# Recognising a strand-and-loop surface on an MmcB-related protein

A surface that mixes hydrocarbon with charge poses a chemical problem: a binder must cover the nonpolar groups while compensating any polar groups that it deprives of water. The site studied here, on the DNA repair protein MmcB-related protein from Alphaproteobacteria, was of this kind, with leucine and isoleucine on strands bordered by acidic loops.

Target sequence: MDTSPAVAAKITAAKITAATARLFHQMGDASLSEFTLKSGRRVDLITLSRDQHICVIEVKSSLADFTSDKKWPEYLEWADRFYFAVADDFPLDRLPDETVCGLIITDGFDAHILREAPIRRLAGQRRSHLIRRLAYAAMMRLSFDQVNP

Starting minibinder, 68 residues: MLTEEELEEIKVNIKRGPKKAVIKALKEVYKEAAKLKDKGKYKELIAEAQKAMQEILKELGEKLDKIN

The two are predicted to dock like this:
């Protein structure tokens, strides 16, 4: 007799990140996961558009994950747009309002921009620095795959 | 004849159309909520809208499953 209760599948941070990256890719944007900023902070996902717009996305897999994180406001100065990406059952009312961040919602497969982020335009020097670091990081990850098939 | 993987992809694609429409409606709620100055009313509206839309998505999924 199977006595295990039915438990709804939980969407992991990795699945949220992957679905978000696919969303941005479908819009024509490149992305890197787990990118380390000059400040030493590691963001869950950072994106780069053809027009050199930069988004930072922080993934929150649970409310506790969000409420315990006191560091996310630091990311606001490192992106033109900042989003939280969460599962579709996350209590959206607990996240900051539209003046602070955008929202991305996902079921682990498709992701949608539910609320657009306010624009905090990066200074040109910071933008150029980020793009150079993104290019190096992306090329290092790509070359690693080539030498470790 | 369809494989199990192909059949599952078809089922997922059928469910996504109605879900996109519900998500679009939630986007409109966020636009209207942005006009509210009372933070309590803002949070209440978002929480109620999300709950209503989760209930709609659940019912749509159940109806789609019963069709087949």
């Amino acid at each position: 007799m199977d006595t295990s209760p039915a438990v709804a599948a939980k969407i992991t941070a990795a699945k949220i990140t992957a679905a978000t990256a696919r969303l941005f890719h479908q819009m024509g944007d490149a992305s890197l996961s787990e990118f380390t900023l000059k400040s030493g902070r590691r963001v869950d996902l950072i994106t780069l558009s053809r027009d050199q717009h930069i988004c930072v996305i922080e993934v929150k897999s649970s409310l506790a994950d969000f409420t315990s994180d006191k560091k996310w406001p630091e990311y606001l100065e490192w992106a033109d747009r900042f989003y939280f990406a969460v599962a579709d059952d996350f209590p959206l009312d607990r996240l900051p309002d539209e003046t602070v961040c955008g929202l991305i919602i996902t079921d682990g497969f498709d992701a949608h921009i539910l609320r657009e982020a306010p624009i905090r335009r990066l200074a040109g020097q910071r933008r150029s620095h980020l793009i150079r670091r993104l290019a190096y990081a992306a090329m290092m990850r790509l070359s690693f795959d080539q030498v470790n098939p | 004849m369809l494989t199990e993987e192909e059949l599952e992809e078809i089922k997922v694609n059928i469910k996504r159309g109605p879900k996109k429409a519900v998500i679009k409606a939630l986007k409109e709620v966020y636009k209207e909520a942005a006009k509210l100055k009372d933070k309590g009313k803002y949070k209440e509206l978002i929480a109620e809208a999300q709950k209503a839309m989760q209930e709609i998505l659940k019912e749509l999924g159940e109806k789609l499953d019963k069709i087949n």

All structures were predicted, and every effect came from comparing computed scores for the interface, with nothing measured.

Two binder helices faced the target. On helix 1, Val12 and Arg16 lay against target Phe109, while Arg16 and Lys19 formed salt bridges with target Asp110 and Asp88, respectively. Further along, Ile23, Leu26 and Tyr30 met the target's strands. On helix 2, Gln50 touched target Leu92, and Gln54 hydrogen-bonded to the backbone of target Asp88. Each trial was made from, and compared with, the parent sequence, meaning the best design up to that point.

## Helix 1 and the target's strands

Trial 1 made the substitution K15Y in helix 1, replacing a lysine that had no lasting contact with the target. The variant was expected to be a much stronger binder and became the parent sequence. Tyr15 rested on target Ala6, and in a shifted pose binder Lys19 reached target Asp107 while binder Tyr42 hydrogen-bonded to target Glu98. The ring probably supplied a foothold near the target's N-terminus, although the shift may also have contributed.

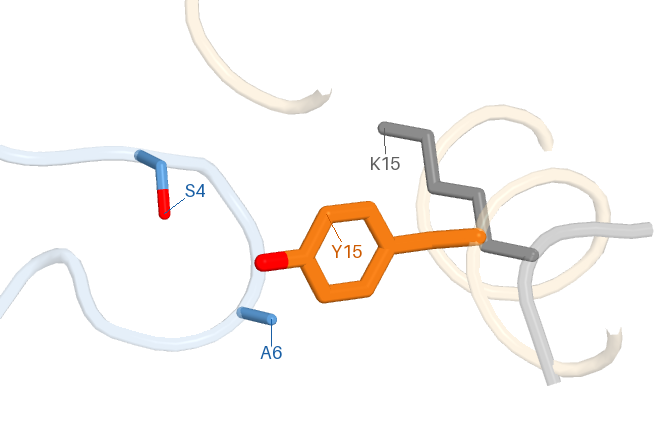
K15Y beside target Ser4 and Ala6, with the old side chain in gray, the new one in orange and target residues in blue. Here and below, any dashes link polar atoms that lie close in one sampled model; the text counts only contacts that most of the models share.

In trial 2, Y30F removed the hydroxyl from a helix 1 tyrosine that lay across target Leu103, Leu114 and Arg115. The result was far inferior by the score. The binder adopted a different pose, in which Phe30 had no consistent partner. This suggested a role for the hydroxyl, but no hydrogen bond from Tyr30 to the target had been seen that would explain it.

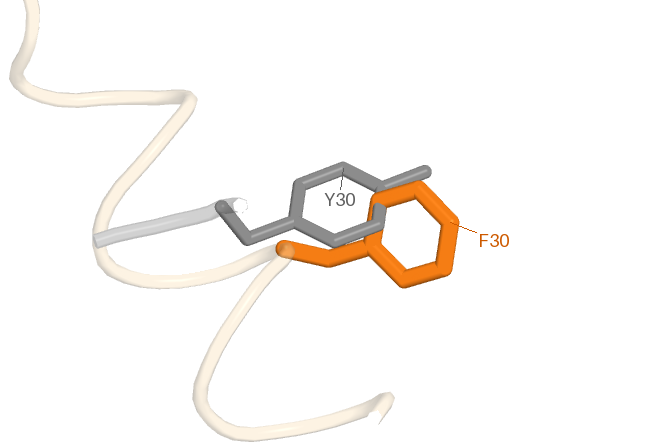
Y30F, with the old binder laid onto the new pose and no target residue near enough to be drawn.

Trial 3 combined I23A in helix 1 with K39A in helix 2. Ile23 had touched target His112, whereas Lys39 had only grazed target Asp97. The variant was about level by the score, and the parent sequence was kept. Ala23 still reached His112, Ala39 made no regular contact, and binder Arg16 lost its packing against target Asp110. Apparently neither original side chain contributed much.

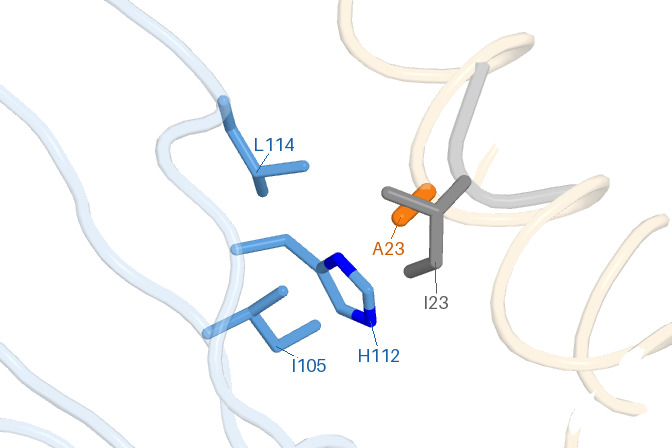
I23A near target Ile105, His112 and Leu114.

Trial 4 shortened the same isoleucine beside target His112 by one carbon, through I23V. Predicted binding was essentially unchanged, and the substitution was not adopted. Val23 kept the histidine contact, while binder Arg16 again packed less closely on target Asp110. Small aliphatic side chains seemed interchangeable here.

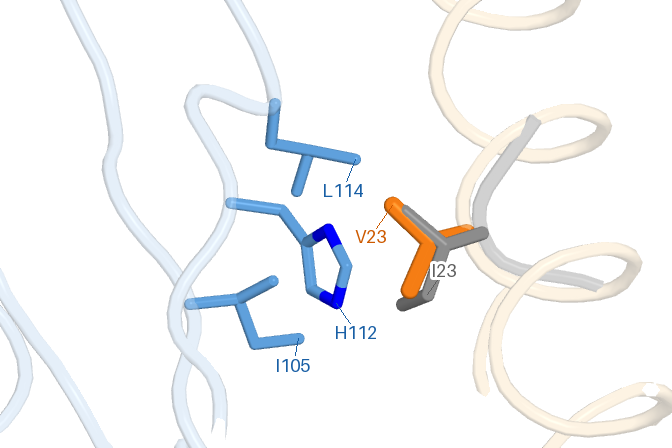
I23V with target Ile105, His112 and Leu114.

Trial 5 paired I23W with K39R, at the positions next to target His112 and Asp97. The variant was superior by the score, and both substitutions entered the parent sequence. Trp23 spread over target Ile105, Thr106, Asp107, Asp110, Ala111 and His112, and the pose shifted, with binder Lys20 gaining a salt bridge to Asp110. Arg39 merely brushed Asp97. The broad indole, covering surface that smaller residues missed, was the likelier cause, though this trial alone could not separate the two changes.

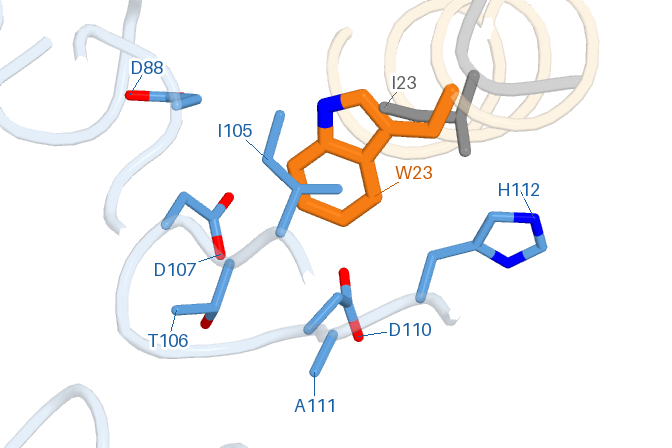
I23W among target Ile105, Thr106, Asp107, Asp110, Ala111 and His112.

Trial 6 introduced R16W and A34G, both in helix 1. Arg16 had formed a salt bridge with target Asp110, and Ala34 had sat against target Glu98. This design was expected to be a much weaker binder. It could not be placed reliably on the target. Losing the charge pair or loosening the helix with glycine could each have been responsible.

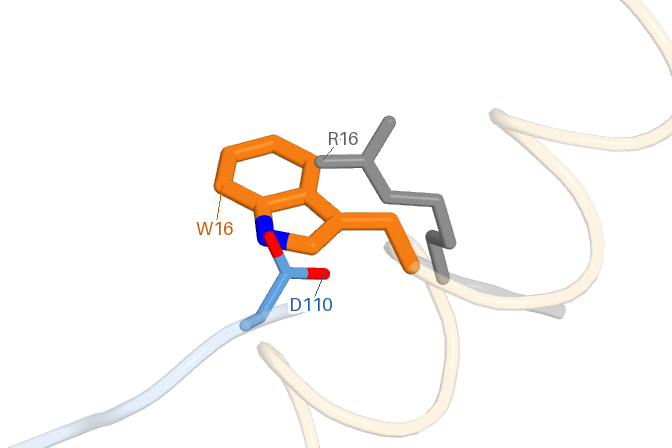
R16W near target Asp110, with the variant laid onto the earlier design's pose.

In trial 7, Y30T put a small polar residue in place of the ring covering target Leu103, Leu114 and Arg115. The variant was inferior by the score. Thr30 touched only Leu114 and hydrogen-bonded to its backbone. Elsewhere, binder Lys19 replaced Lys20 in a salt bridge to target Asp110, and binder Tyr42 lost its hydrogen bond to target Glu98. The new backbone bond may have partly offset the lost coverage.

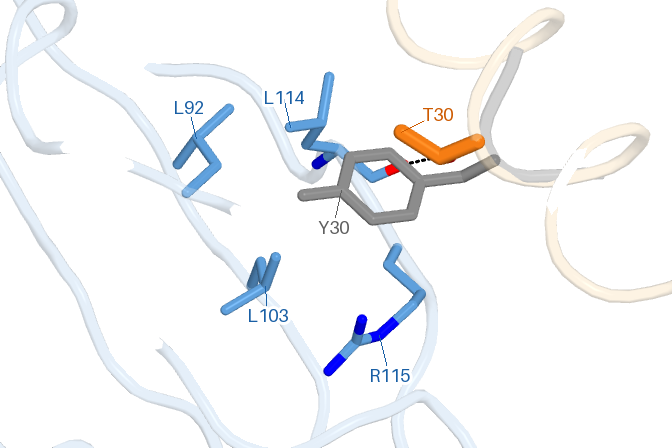
Y30T facing target Leu92, Leu103, Leu114 and Arg115.

Trial 8, W23I, withdrew the indole from the target patch between Ile105 and His112 while leaving binder Arg39 in place. A weaker binder was predicted. Ile23 reached only His112, the pose shifted, and binder Lys20 lost its salt bridge to target Asp110. This reversal isolated position 23 and supported tryptophan as the source of the gain in trial 5.

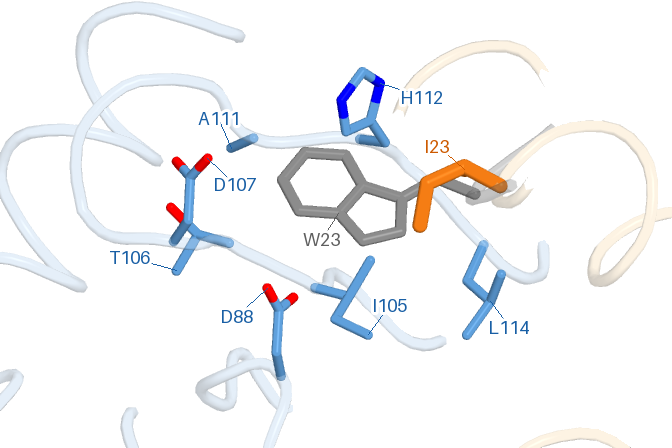
W23I beside target Ile105, Thr106, Asp107, Ala111 and His112.

Trial 9 enlarged the ring lying on target Leu103, Leu114 and Arg115, through Y30W. By the score, the variant was far inferior. Trp30 kept Leu103 and Arg115 but exchanged Leu114 for target Leu92. The indole probably could not sit as the phenol had, so aromatic character alone appeared insufficient at this position.

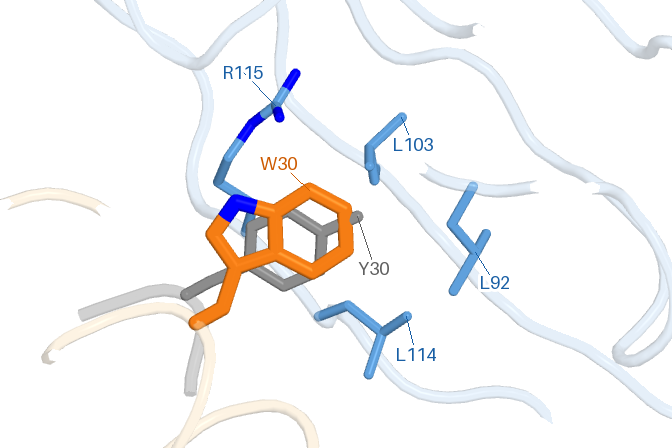
Y30W with target Leu92, Leu103, Leu114 and Arg115.

## The two helices and the acidic loops

Trial 10 made Q50L in helix 2. In the parent sequence, Gln50 leaned on target Leu92 and hydrogen-bonded to the target backbone at Asp88, Phe90 and Leu92. The variant was expected to be a far weaker binder. Leu50 touched target Leu92 and Asp93 in a shifted pose, while binder Tyr42 lost contacts with target Asp97 and Arg115, and binder Ile46 left Leu92. Leucine is close to glutamine in size but has no amide, so the lost backbone bonds were the likely cause.

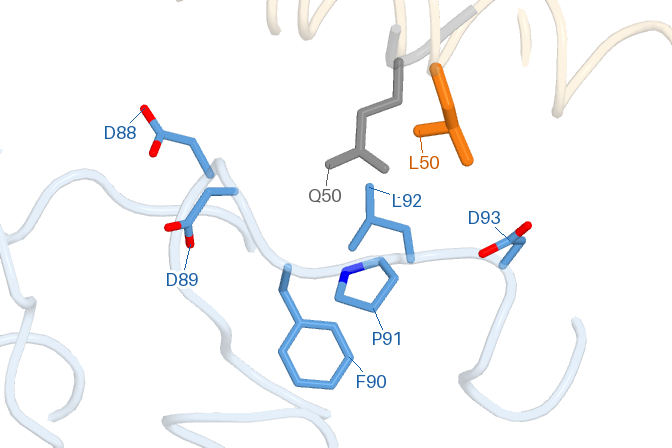
Q50L against the target segment from Asp88 to Asp93.

Trial 11 joined Y30K, at the contact with target Leu103, Leu114 and Arg115, to G61A, at a helix 2 position with no regular partner. The pair proved far inferior by the score. No dependable pose emerged. A charged amine would plausibly suit the leucines poorly, in keeping with the other losses at position 30, but an effect of Ala61 could not be excluded.

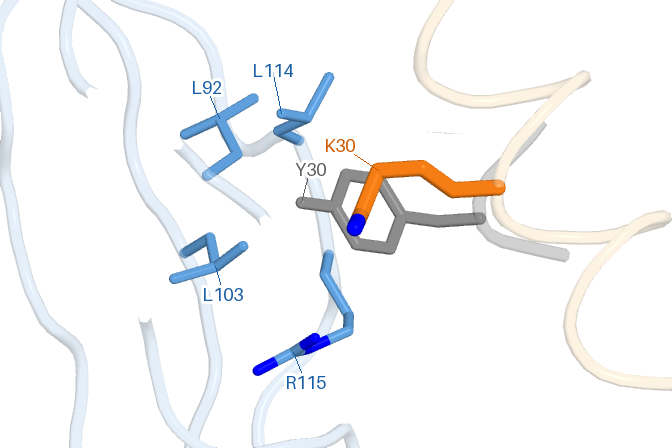
Y30K near target Leu92, Leu103, Leu114 and Arg115.

In trial 12, Y42H altered a helix 2 tyrosine that lay against target Asp97 and Glu98 and hydrogen-bonded to Glu98 and Arg115. The variant was expected to bind about as well as the parent sequence, which was retained. His42 only skimmed Glu98, while binder Lys19 gained a salt bridge to target Asp110. Either the tyrosine's bonds were worth little in competition with water, or the new charge pair compensated.

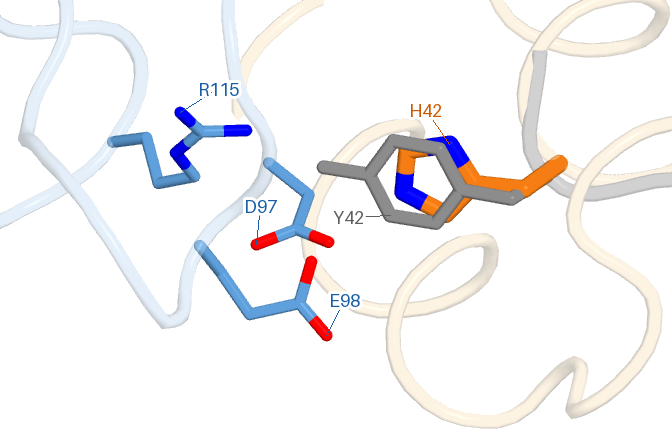
Y42H beside target Asp97, Glu98 and Arg115.

Trial 13 combined L26F in helix 1 with K58R in helix 2. Leu26 had rested on target Leu114, and Lys58 had made no persistent contact. The design was far inferior by the score. Phe26 touched target Leu92 as well as Leu114, while Arg58 stayed unengaged. The ring may have crowded a close fit, but the contacts did not explain the loss, and neither substitution was tested alone.

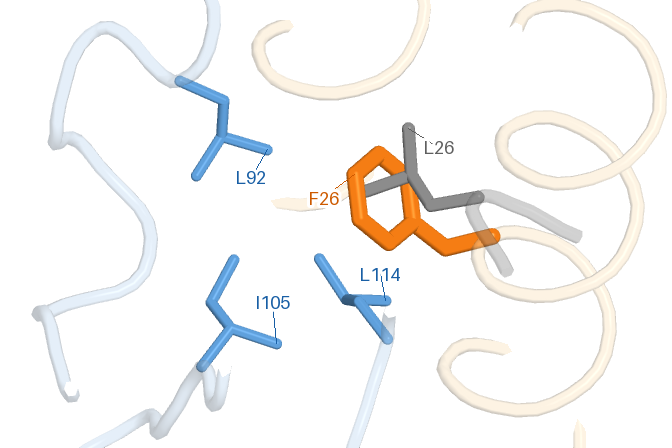
L26F among target Leu92, Ile105 and Leu114.

Trial 14 made E8D and K20L in helix 1, where Glu8 had no stable partner and Lys20 formed a salt bridge with target Asp110. The score hardly moved, and neither substitution was carried forward. Asp8 remained out of contact, and Leu20 still lay against Asp110. That salt bridge seemed dispensable, perhaps because binder Arg16 paired with the same carboxylate.

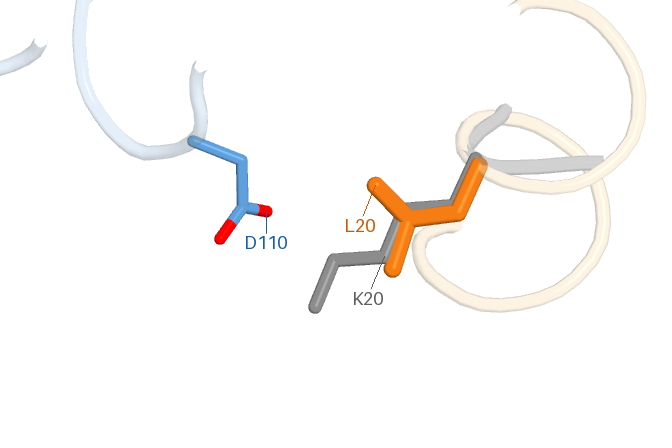
K20L next to target Asp110.

## Helix 2 and the surroundings of target Leu92

Trial 15, Q50I, put a branched hydrocarbon in place of the amide bonded to the backbone of target Asp88, Phe90 and Leu92. A much weaker binder was expected. The prediction settled on no reliable pose. As with leucine, the side chain's inability to form hydrogen bonds was a plausible reason.

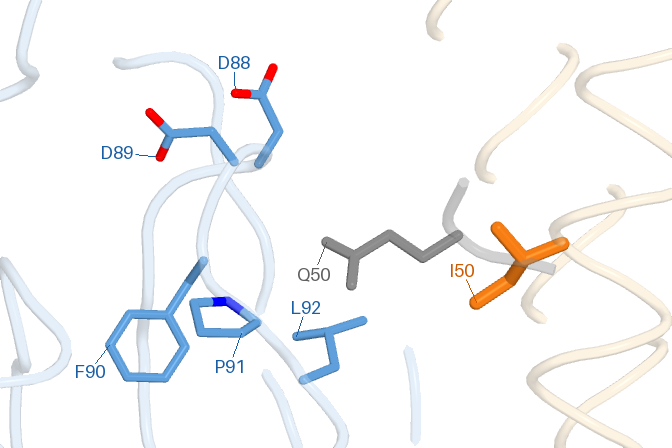
Q50I with target Asp88, Asp89, Phe90, Pro91 and Leu92.

Trial 16 replaced the same backbone-binding glutamine through Q50W. This variant was far inferior by the score. Trp50 lay along target Asp89, Phe90, Pro91 and Leu92 and hydrogen-bonded to the Phe90 backbone, while binder Met53 reached target Ile105. Indole offers a donor, whereas an amide both donates and accepts, and wider packing apparently could not replace the glutamine's network.

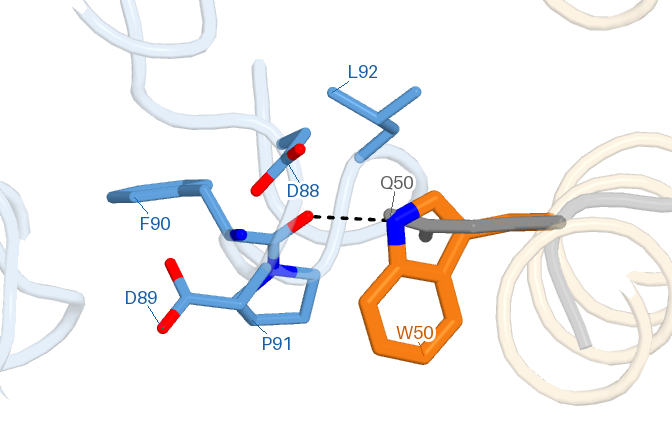
Q50W along the target segment from Asp88 to Leu92.

In trial 17, L64D changed a helix 2 leucine that had no sustained contact with the target. The variant was expected to be a weaker binder. Asp64 made no such contact either, but binder Gln54 lost its bond to the backbone of target Asp88, and binder Met53 met target Ile105. The effect was probably indirect, since aspartate favors helices less than leucine does and could have disturbed the binder's own packing.

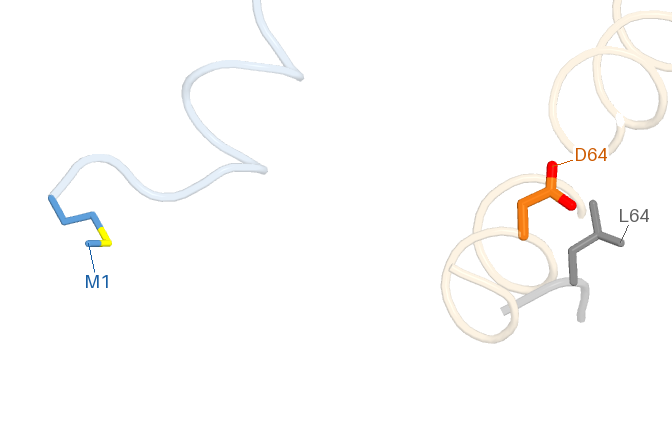
L64D with target Met1.

Trial 18 made I46F at a helix 2 isoleucine seated on target Leu92 and Asp93. The outcome was far inferior by the score. Phe46 kept Leu92 but traded Asp93 for target Leu114, and binder Tyr42 moved off target Asp97. New polar links, from binder Lys19 to target Asp110 and from binder Lys27 to the backbone of target Ile113, did not compensate. The larger ring may have disturbed the seating of helix 2.

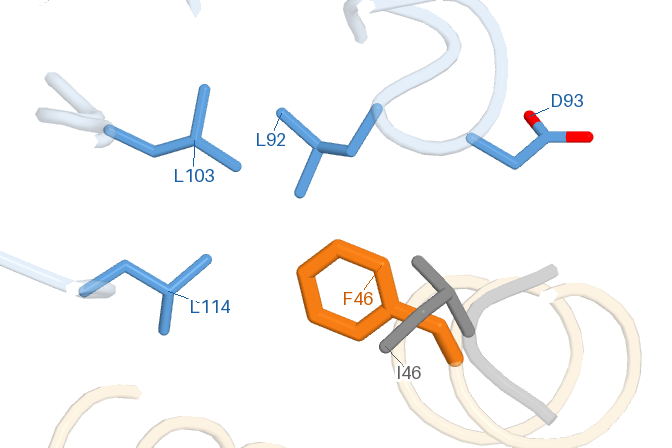
I46F near target Leu92, Asp93, Leu103 and Leu114.

## The interface as a whole

The best design was that of trial 5, carrying K15Y, I23W and K39R. It was expected to be a much stronger binder than the starting design, and its interface was predicted with confidence.

Final sequence: MLTEEELEEIKVNIYRGPKKAVWKALKEVYKEAAKLKDRGKYKELIAEAQKAMQEILKELGEKLDKIN

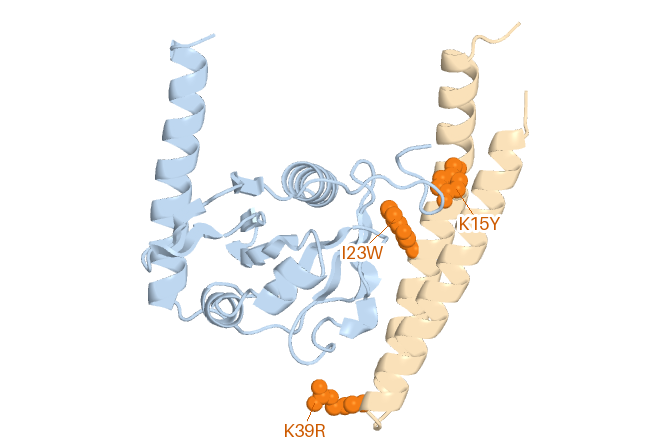
The final complex, with the target in pale blue, the binder in pale orange and the side chains that differ from the start as orange spheres.

On binder helix 1, the predictions favored particular aromatic residues: tyrosine at 15, which in the final complex touched target Met1 and hydrogen-bonded to Ser4; tryptophan at 23, covering the target patch between Ile105 and His112; and tyrosine at 30, across target Leu103, Leu114 and Arg115. On helix 2 they favored glutamine at 50, whose amide engaged the target backbone at Asp88, Phe90 and Leu92. Basic residues faced target Asp107 and Asp110, although binder Lys20, like Tyr42 on the other helix, could be exchanged with little predicted effect.

The predictions disfavored every replacement tried for binder Tyr30 and Gln50, as well as aspartate in place of Leu64. They preferred an aliphatic residue to phenylalanine at 46 and, less certainly, at 26, and they argued against giving up Arg16 and Ala34 together. Added bulk was favored at positions 15 and 23, where there appeared to be uncovered surface, whereas around target Leu92 and Leu114 the preference was for preserving the existing shape and backbone hydrogen bonds.